A review of minibinder variants against a DUF1851 domain-containing protein

The target is a DUF1851 domain-containing protein from Bacillota.

Target sequence: MIEDFKTIKEVDKETIEKYRGKLPDEYLDIWQEHGYCTFYGGYLKIIDPEEYQELLEKSYYLGNSSIPIMATAFGDILTWEDNKYVGIVMYRYGEDDNIESGFKYLMMDIEYGELDEEYLSIEQYNAAVKKYGELGYDECFGYVPLLALGGKESVDNLKKVKMKEHIELICNMVGGI

Starting binder sequence: MKFSRISVSSGSRKRLFEILELATETFIETVKQFGESDPEHVAAVKKRFLAAVEALLKALEDD

Predicted structure:
């Protein structure tokens, strides 16, 4: 059971109703109960789609039909696809994947640690927090130099960066997905 | 073939300057780590860096 939600800002009722029928009811329940928030030890963020939609549309080949719903501590964006699937856009790797059919199954996978090694790099996250401190809501751990530009995938090469700006940097230097 | 870049979204000048700063740090680290061992790689990254800076400066002019 996920019990460590930390509210950053409330989601107003108008916004919740705007997305009724477009996002799963379980996701909207998180907005109602916890707002824009962090959880899973600060690794995962419930985000405002309006903040990330333009970036997703310009950077991801399915971006015009995807809703950005969550972000990881490494600046990956989880998406809601075809009102059915959860995708993940991993800008650090230049890759995307379809990781679940249904938002509730995504939340179950997270609760049971099923994604930790394959998608979330949790061991590296824990080491990065120990070395550099916790992330703010608008931050992620970014590789400097970028992995696509020859950087090593190691904790020593991580830096706390503004997440949206780091994603835009990757897209400008390496390209979209 | 021309590198395909995604144009920077419109945004505040503060956000655009932060992206420029990150681009610069990325290139500086590339030079530090590869400058003597792989100058050809540094030259390739420089090309991508300069293209990114040009796009960001253009976005700042249009703001």
């Amino acid at each position: 059971m996920i019990e460590d939600f930390k509210t950053i800002k409330e989601v107003d009722k108008e916004t919740i109703e705007k997305y009724r029928g477009k996002l799963p009811d379980e996701y909207l329940d998180i907005w109602q109960e916890h707002g824009y928030c962090t959880f899973y030890g600060g690794y995962l963020k419930i985000i405002d789609p309006e903040e990330y939609q333009e970036l997703l549309e310009k950077s991801y080949y399915l971006g015009n039909s995807s809703i950005p719903i969550m972000a990881t501590a490494f600046g990956d964006i989880l998406t809601w696809e075809d009102n059915k699937y959860v995708g993940i856009v991993m800008y650090r790797y230049g890759e995307d994947d379809n990781i679940e059919s249904g938002f509730k199954y995504l939340m179950m996978d997270i609760e049971y640690g099923e994604l930790d090694e394959e998608y979330l790099s949790i061991e590296q996250y824990n080491a990065a927090v120990k070395k550099y401190g916790e992330l703010g809501y608008d931050e992620c751990f970014g590789y400097v130099p970028l992995l696509a530009l020859g950087g090593k995938e190691s904790v020593d090469n991580l830096k706390k960066v503004k997440m949206k700006e780091h994603i835009e940097l990757i897209c400008n230097m390496v390209g979209g997905i | 073939m021309k590198f395909s870049r995604i144009s920077v979204s419109s945004g505040s000048r503060k956000r655009l300057f932060e992206i420029l700063e990150l681009a610069t740090e990325t290139f500086i680290e590339t030079v530090k780590q590869f400058g003597e061992s792989d100058p050809e790689h540094v030259a390739a990254v420089k090309k991508r860096f300069l293209a990114a800076v040009e796009a960001l400066l253009k976005a700042l002019e249009d703001d």

All structures and binding effects here are model predictions, and experiments might show something different.

Round 1 changes Q to W at position 33, in the binder's first helix, and performs about level in silico with the parent sequence, meaning the best design so far. Both side chains rest on target P145, and tryptophan also reaches G151, K152 and N157. Elsewhere, binder F3 gains contact with target N172, while binder I19 loses target L169. The wider footprint brings no net benefit, and Q33 stays.

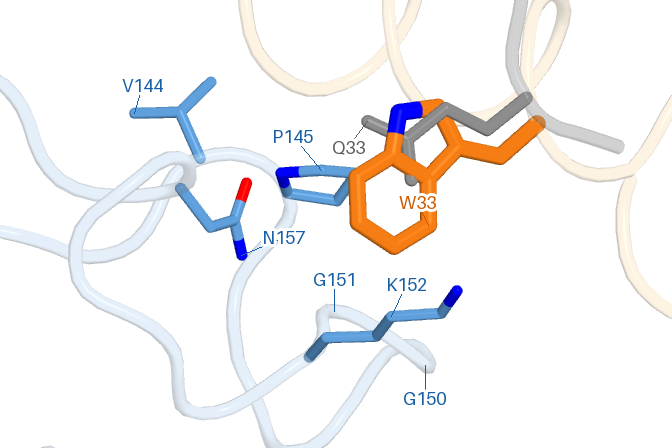
Q to W at position 33, with the old side chain gray, the new one orange, and target residues including P145, K152 and N157 blue. Throughout, dashed lines are the polar contacts of just the one model drawn; the discussion ignores those that don't recur across predictions.

Round 2, R to L at position 15 in the first helix, underperforms in silico. The arginine lies against target E165 and forms a salt bridge with E168, despite the like charge of nearby K164. The leucine variant cannot be placed reliably, possibly because it lacks that charge pairing.

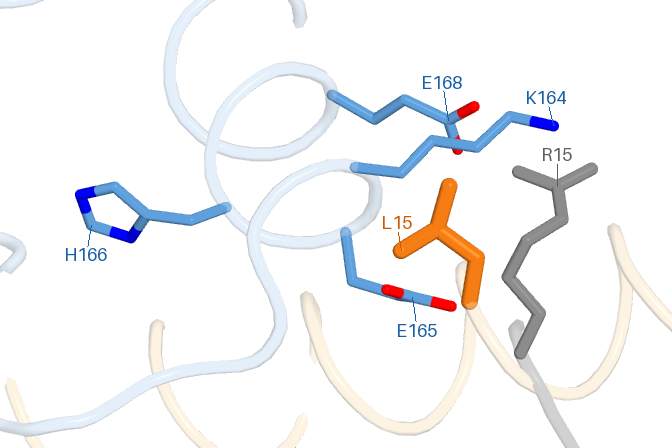
R to L at position 15, overlaid on the parent pose near target K164, E165 and E168.

Round 3 tries R to A at position 15 and also underperforms, with no dependable binding arrangement. Neither a small nor a larger nonpolar side chain replaces arginine, suggesting that its attraction to target E168 outweighs any repulsion from K164. The binder keeps R15.

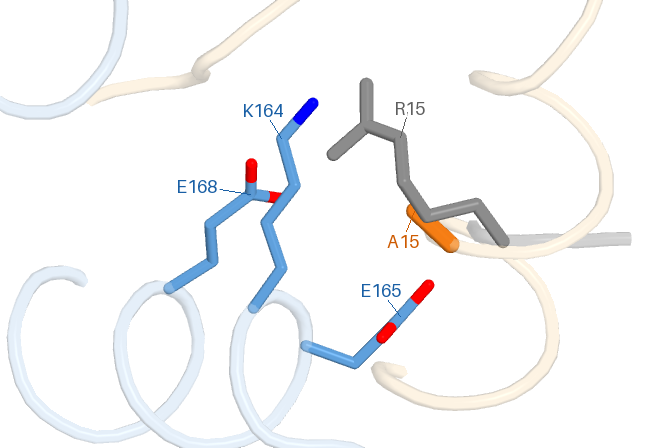
R to A at position 15, overlaid on the parent pose near target K164, E165 and E168.

In round 4, F to P at position 34 in the first helix underperforms the parent sequence and is dropped. The phenylalanine ring covers target G150, whereas the variant's placement is uncertain. Losing the ring or distorting the helix with proline could each be responsible.

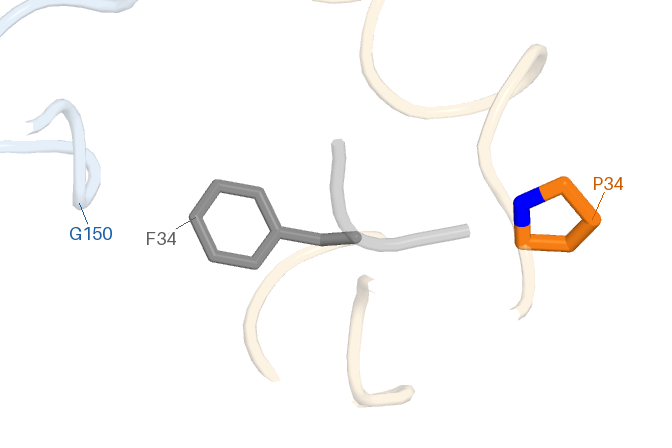
F to P at position 34, overlaid on the parent pose beside target G150.

Round 5 swaps R to K at position 5, in the binder's opening loop, and underperforms in silico. The arginine has no consistent target partner and lysine keeps its charge, yet the variant has no reliable pose. The contacts do not explain this, and R5 stays.

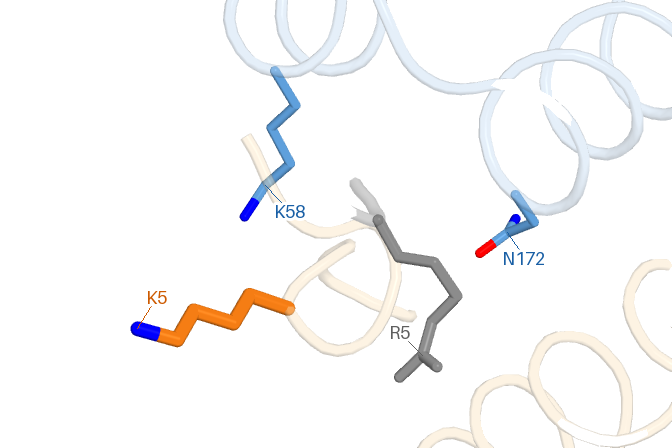
R to K at position 5, overlaid on the parent pose near target K58 and N172.

With S to Y at position 10, in the same loop, round 6 underperforms and is set aside. Serine only grazes target E54, and the tyrosine variant's position is unresolved. The loop may have trouble accommodating a large ring, though the contacts offer little evidence.

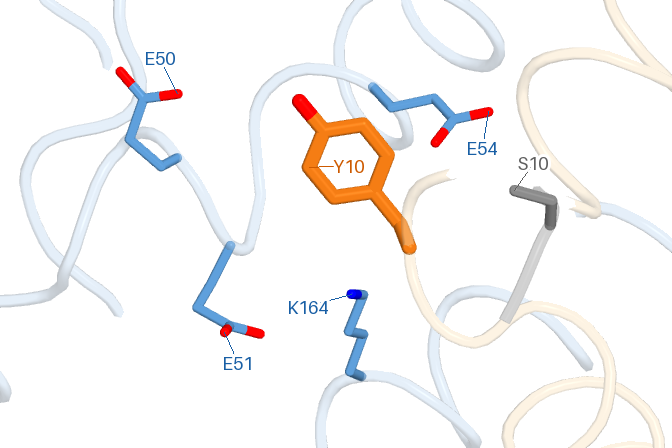
S to Y at position 10, overlaid on the parent pose near target E50, E51, E54 and K164.

Round 7, L to Q at position 22 in the first helix, outperforms the parent sequence in silico. Leucine sits against target V161, E165 and H166. Glutamine keeps the V161 and H166 packing and adds hydrogen bonds to H166 and the backbone of K162. Nearby, binder E18 gains contact with target K162 and loses its close like-charge approach to E165. This partly polar site seems to suit a side chain that can both pack and hydrogen bond. The edit is carried forward.

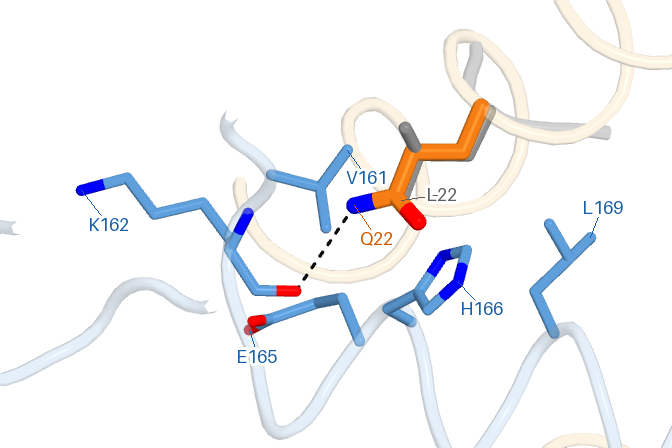
L to Q at position 22, with target V161, K162, E165 and H166.

Round 8 makes the edit E to R at position 18, in the first helix, and underperforms the new parent sequence. Glutamate lies against target K162 and E165. With arginine the binder adopts a different pose, in which the new residue forms salt bridges with target E100 and D109 and leans on Y105. The charge reversal may favor a competing acidic patch, so the new bridges are not simply additions to the existing interface. The binder keeps E18.

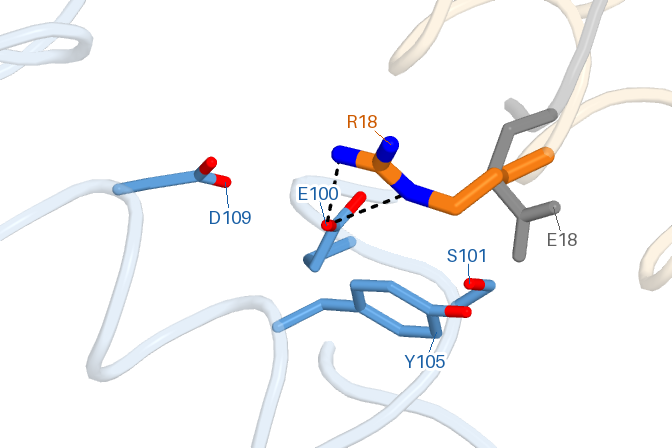
E to R at position 18, with the parent binder overlaid on the new pose near target E100, Y105 and D109.

In round 9, V to S at position 45 in the second helix underperforms by a wide margin. Valine makes a hydrophobic contact with target L149, and the serine variant has no trustworthy placement. A smaller, polar side chain probably cannot cover that leucine, and V45 is retained.

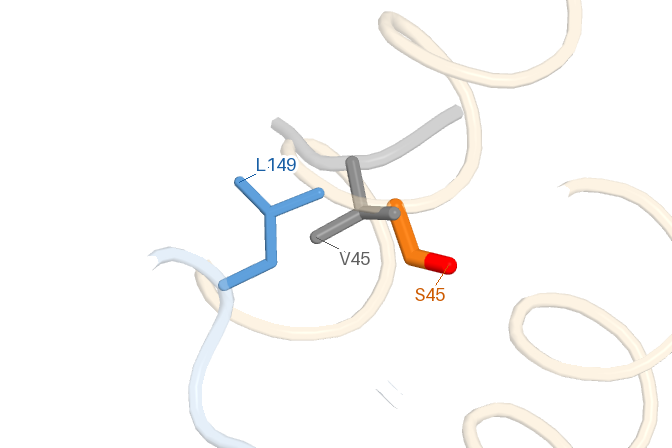
V to S at position 45, overlaid on the parent pose beside target L149.

Round 10, F to A at position 49 in the second helix, also underperforms heavily and is discarded. Phenylalanine only brushes target M173, yet without it the binding arrangement becomes uncertain. So light a contact hardly explains the loss; the ring may also support packing between the binder's own helices.

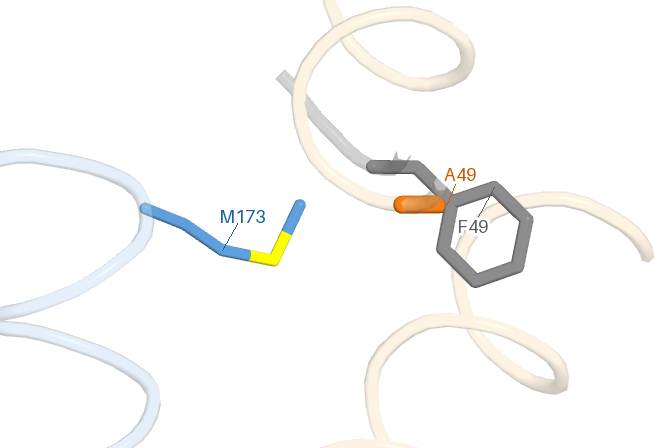
F to A at position 49, overlaid on the parent pose beside target M173.

Round 11 changes I to R at position 19, in the first helix, and greatly underperforms in silico. Isoleucine nestles against target E165, E168 and L169. Although those glutamates might seem to invite a positive charge, the arginine variant cannot be placed with confidence. The site appears to need compact nonpolar packing.

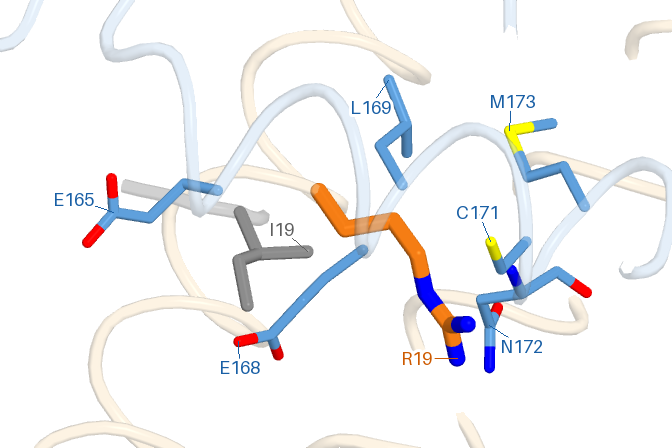
I to R at position 19, overlaid on the parent pose near target E165, E168 and L169.

Round 12 tries I to H at position 19 and likewise underperforms severely, leaving the pose unresolved. Histidine is shorter than arginine and mostly neutral, so length and charge alone are unlikely to explain both results. Both polar replacements probably fit poorly against target L169 and the glutamates' carbon stems. The binder keeps I19.

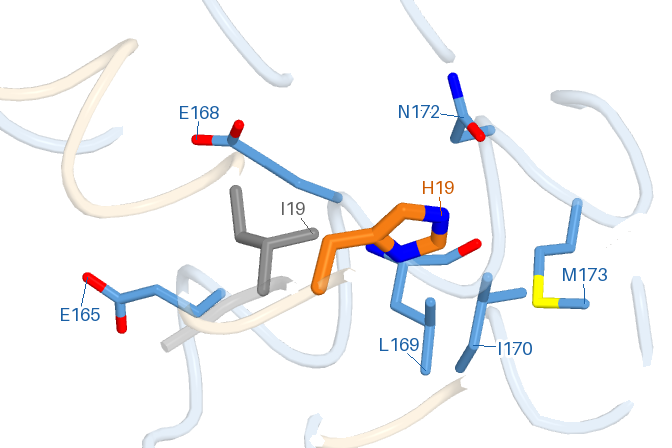
I to H at position 19, overlaid on the parent pose near target E165, E168 and L169.

In round 13, T to Q at position 26 in the first helix outperforms the parent sequence. Threonine only skims target V144, P145, L146, L149 and L169. Glutamine packs against V144, P145, L146, L169 and M173, and hydrogen bonds to the target backbone at Y143 and L146. Its extra length apparently fills a gap and brings the amide within reach of the main chain. Binder Q22 gains target L169 but loses its hydrogen bond to K162, while binder E25 gains target V144. The edit joins Q22 in the parent sequence.

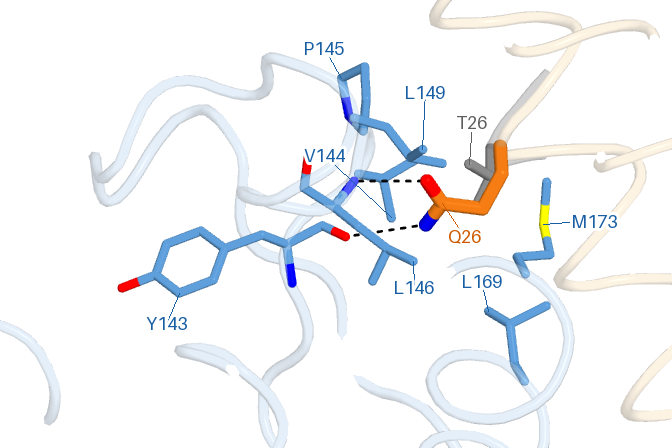
T to Q at position 26, with target Y143, V144, P145, L146, L169 and M173.

Round 14, R to N at position 5 in the opening loop, roughly matches the parent sequence in silico. Where arginine has no lasting contact, asparagine makes a backbone hydrogen bond with target K58. That yields no clear advantage, so R5 remains. Since a neutral residue is tolerated here, the positive charge seems dispensable, at least in this parent sequence.

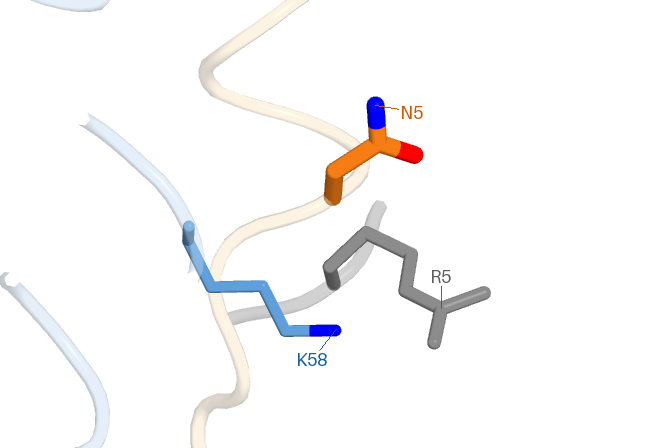
R to N at position 5, with target K58.

Round 15 introduces E to F at position 29, in the first helix, and underperforms sharply. Glutamate lies along target V144 and P145, while the phenylalanine variant has no reliable placement. Those partners are nonpolar, but a rigid ring may fit them less well than a flexible chain whose charged tip can face water. The edit is dropped.

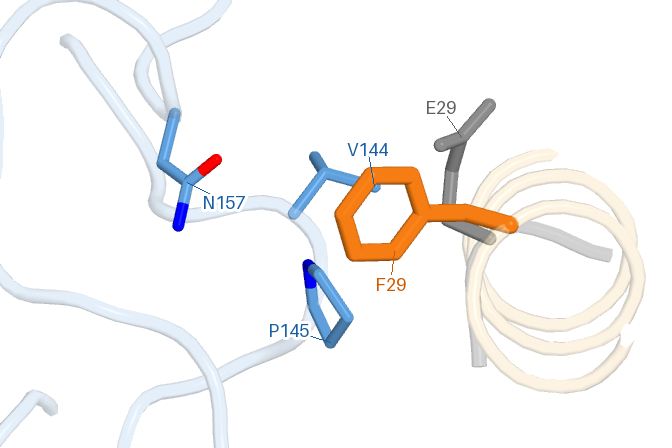
E to F at position 29, overlaid on the parent pose near target V144, P145 and N157.

With T to V at position 30, in the first helix, round 16 outperforms the parent sequence in silico. Threonine scarcely reaches target P145, whereas valine packs against it. Exchanging a hydroxyl for a methyl preserves the shape and likely suits the nonpolar proline ring. Target M173 also gains packing from binder F49 and loses it from binder R48. The edit is kept.

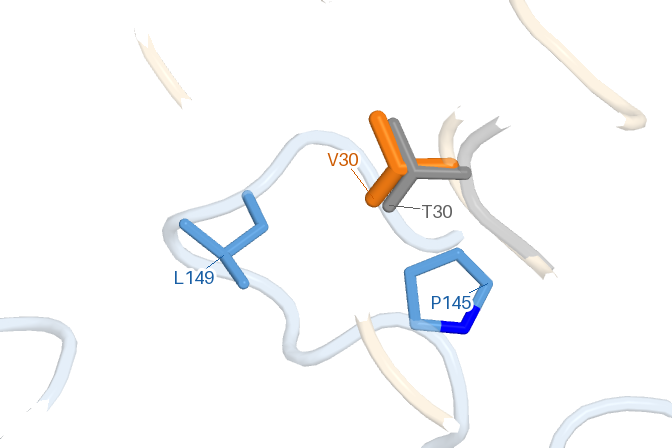
T to V at position 30, with target P145 and L149.

The best design combines L to Q at position 22, T to Q at position 26 and T to V at position 30. It far outperforms the starting sequence in silico, and its interface is predicted with confidence.

Best binder sequence: MKFSRISVSSGSRKRLFEILEQATEQFIEVVKQFGESDPEHVAAVKKRFLAAVEALLKALEDD

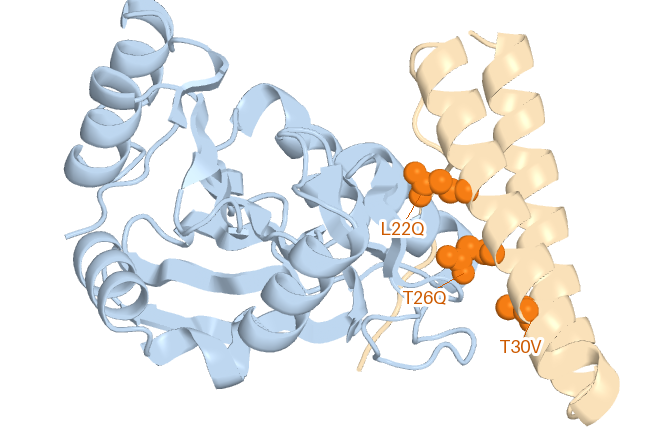
The whole final complex, with the target pale blue, the binder pale orange, and side chains that differ from the start as orange spheres.

The predictions favor a first helix that combines hydrogen bonding with compact nonpolar packing. Glutamine suits binder position 22, where it bonds to target H166, and position 26, where it reaches the target backbone at Y143 and L146. Branched nonpolar side chains suit position 19 against target L169 and position 30 against target P145. Around them, binder R15 pairs with target E165 and E168, and binder F34 covers target G150. On the second helix, the favored residues are V45 against target L149 and F49 against target M173. Binder E25 forms a salt bridge with target K159, and binder H41 and R48 bond to the target backbone at L149 and M173, though no edit tests these residues.

For predicted binding, it is best to avoid polar replacements at binder positions 19 and 45, nonpolar ones at 15, a charge reversal at 18, proline at 34 and loss of the ring at 49. Lysine at 5 is also disfavored, for unclear reasons. Added aromatic bulk underperforms at 10 and 29 and gains nothing at 33, so the modelled interface appears to reward a close chemical fit more than sheer side-chain size.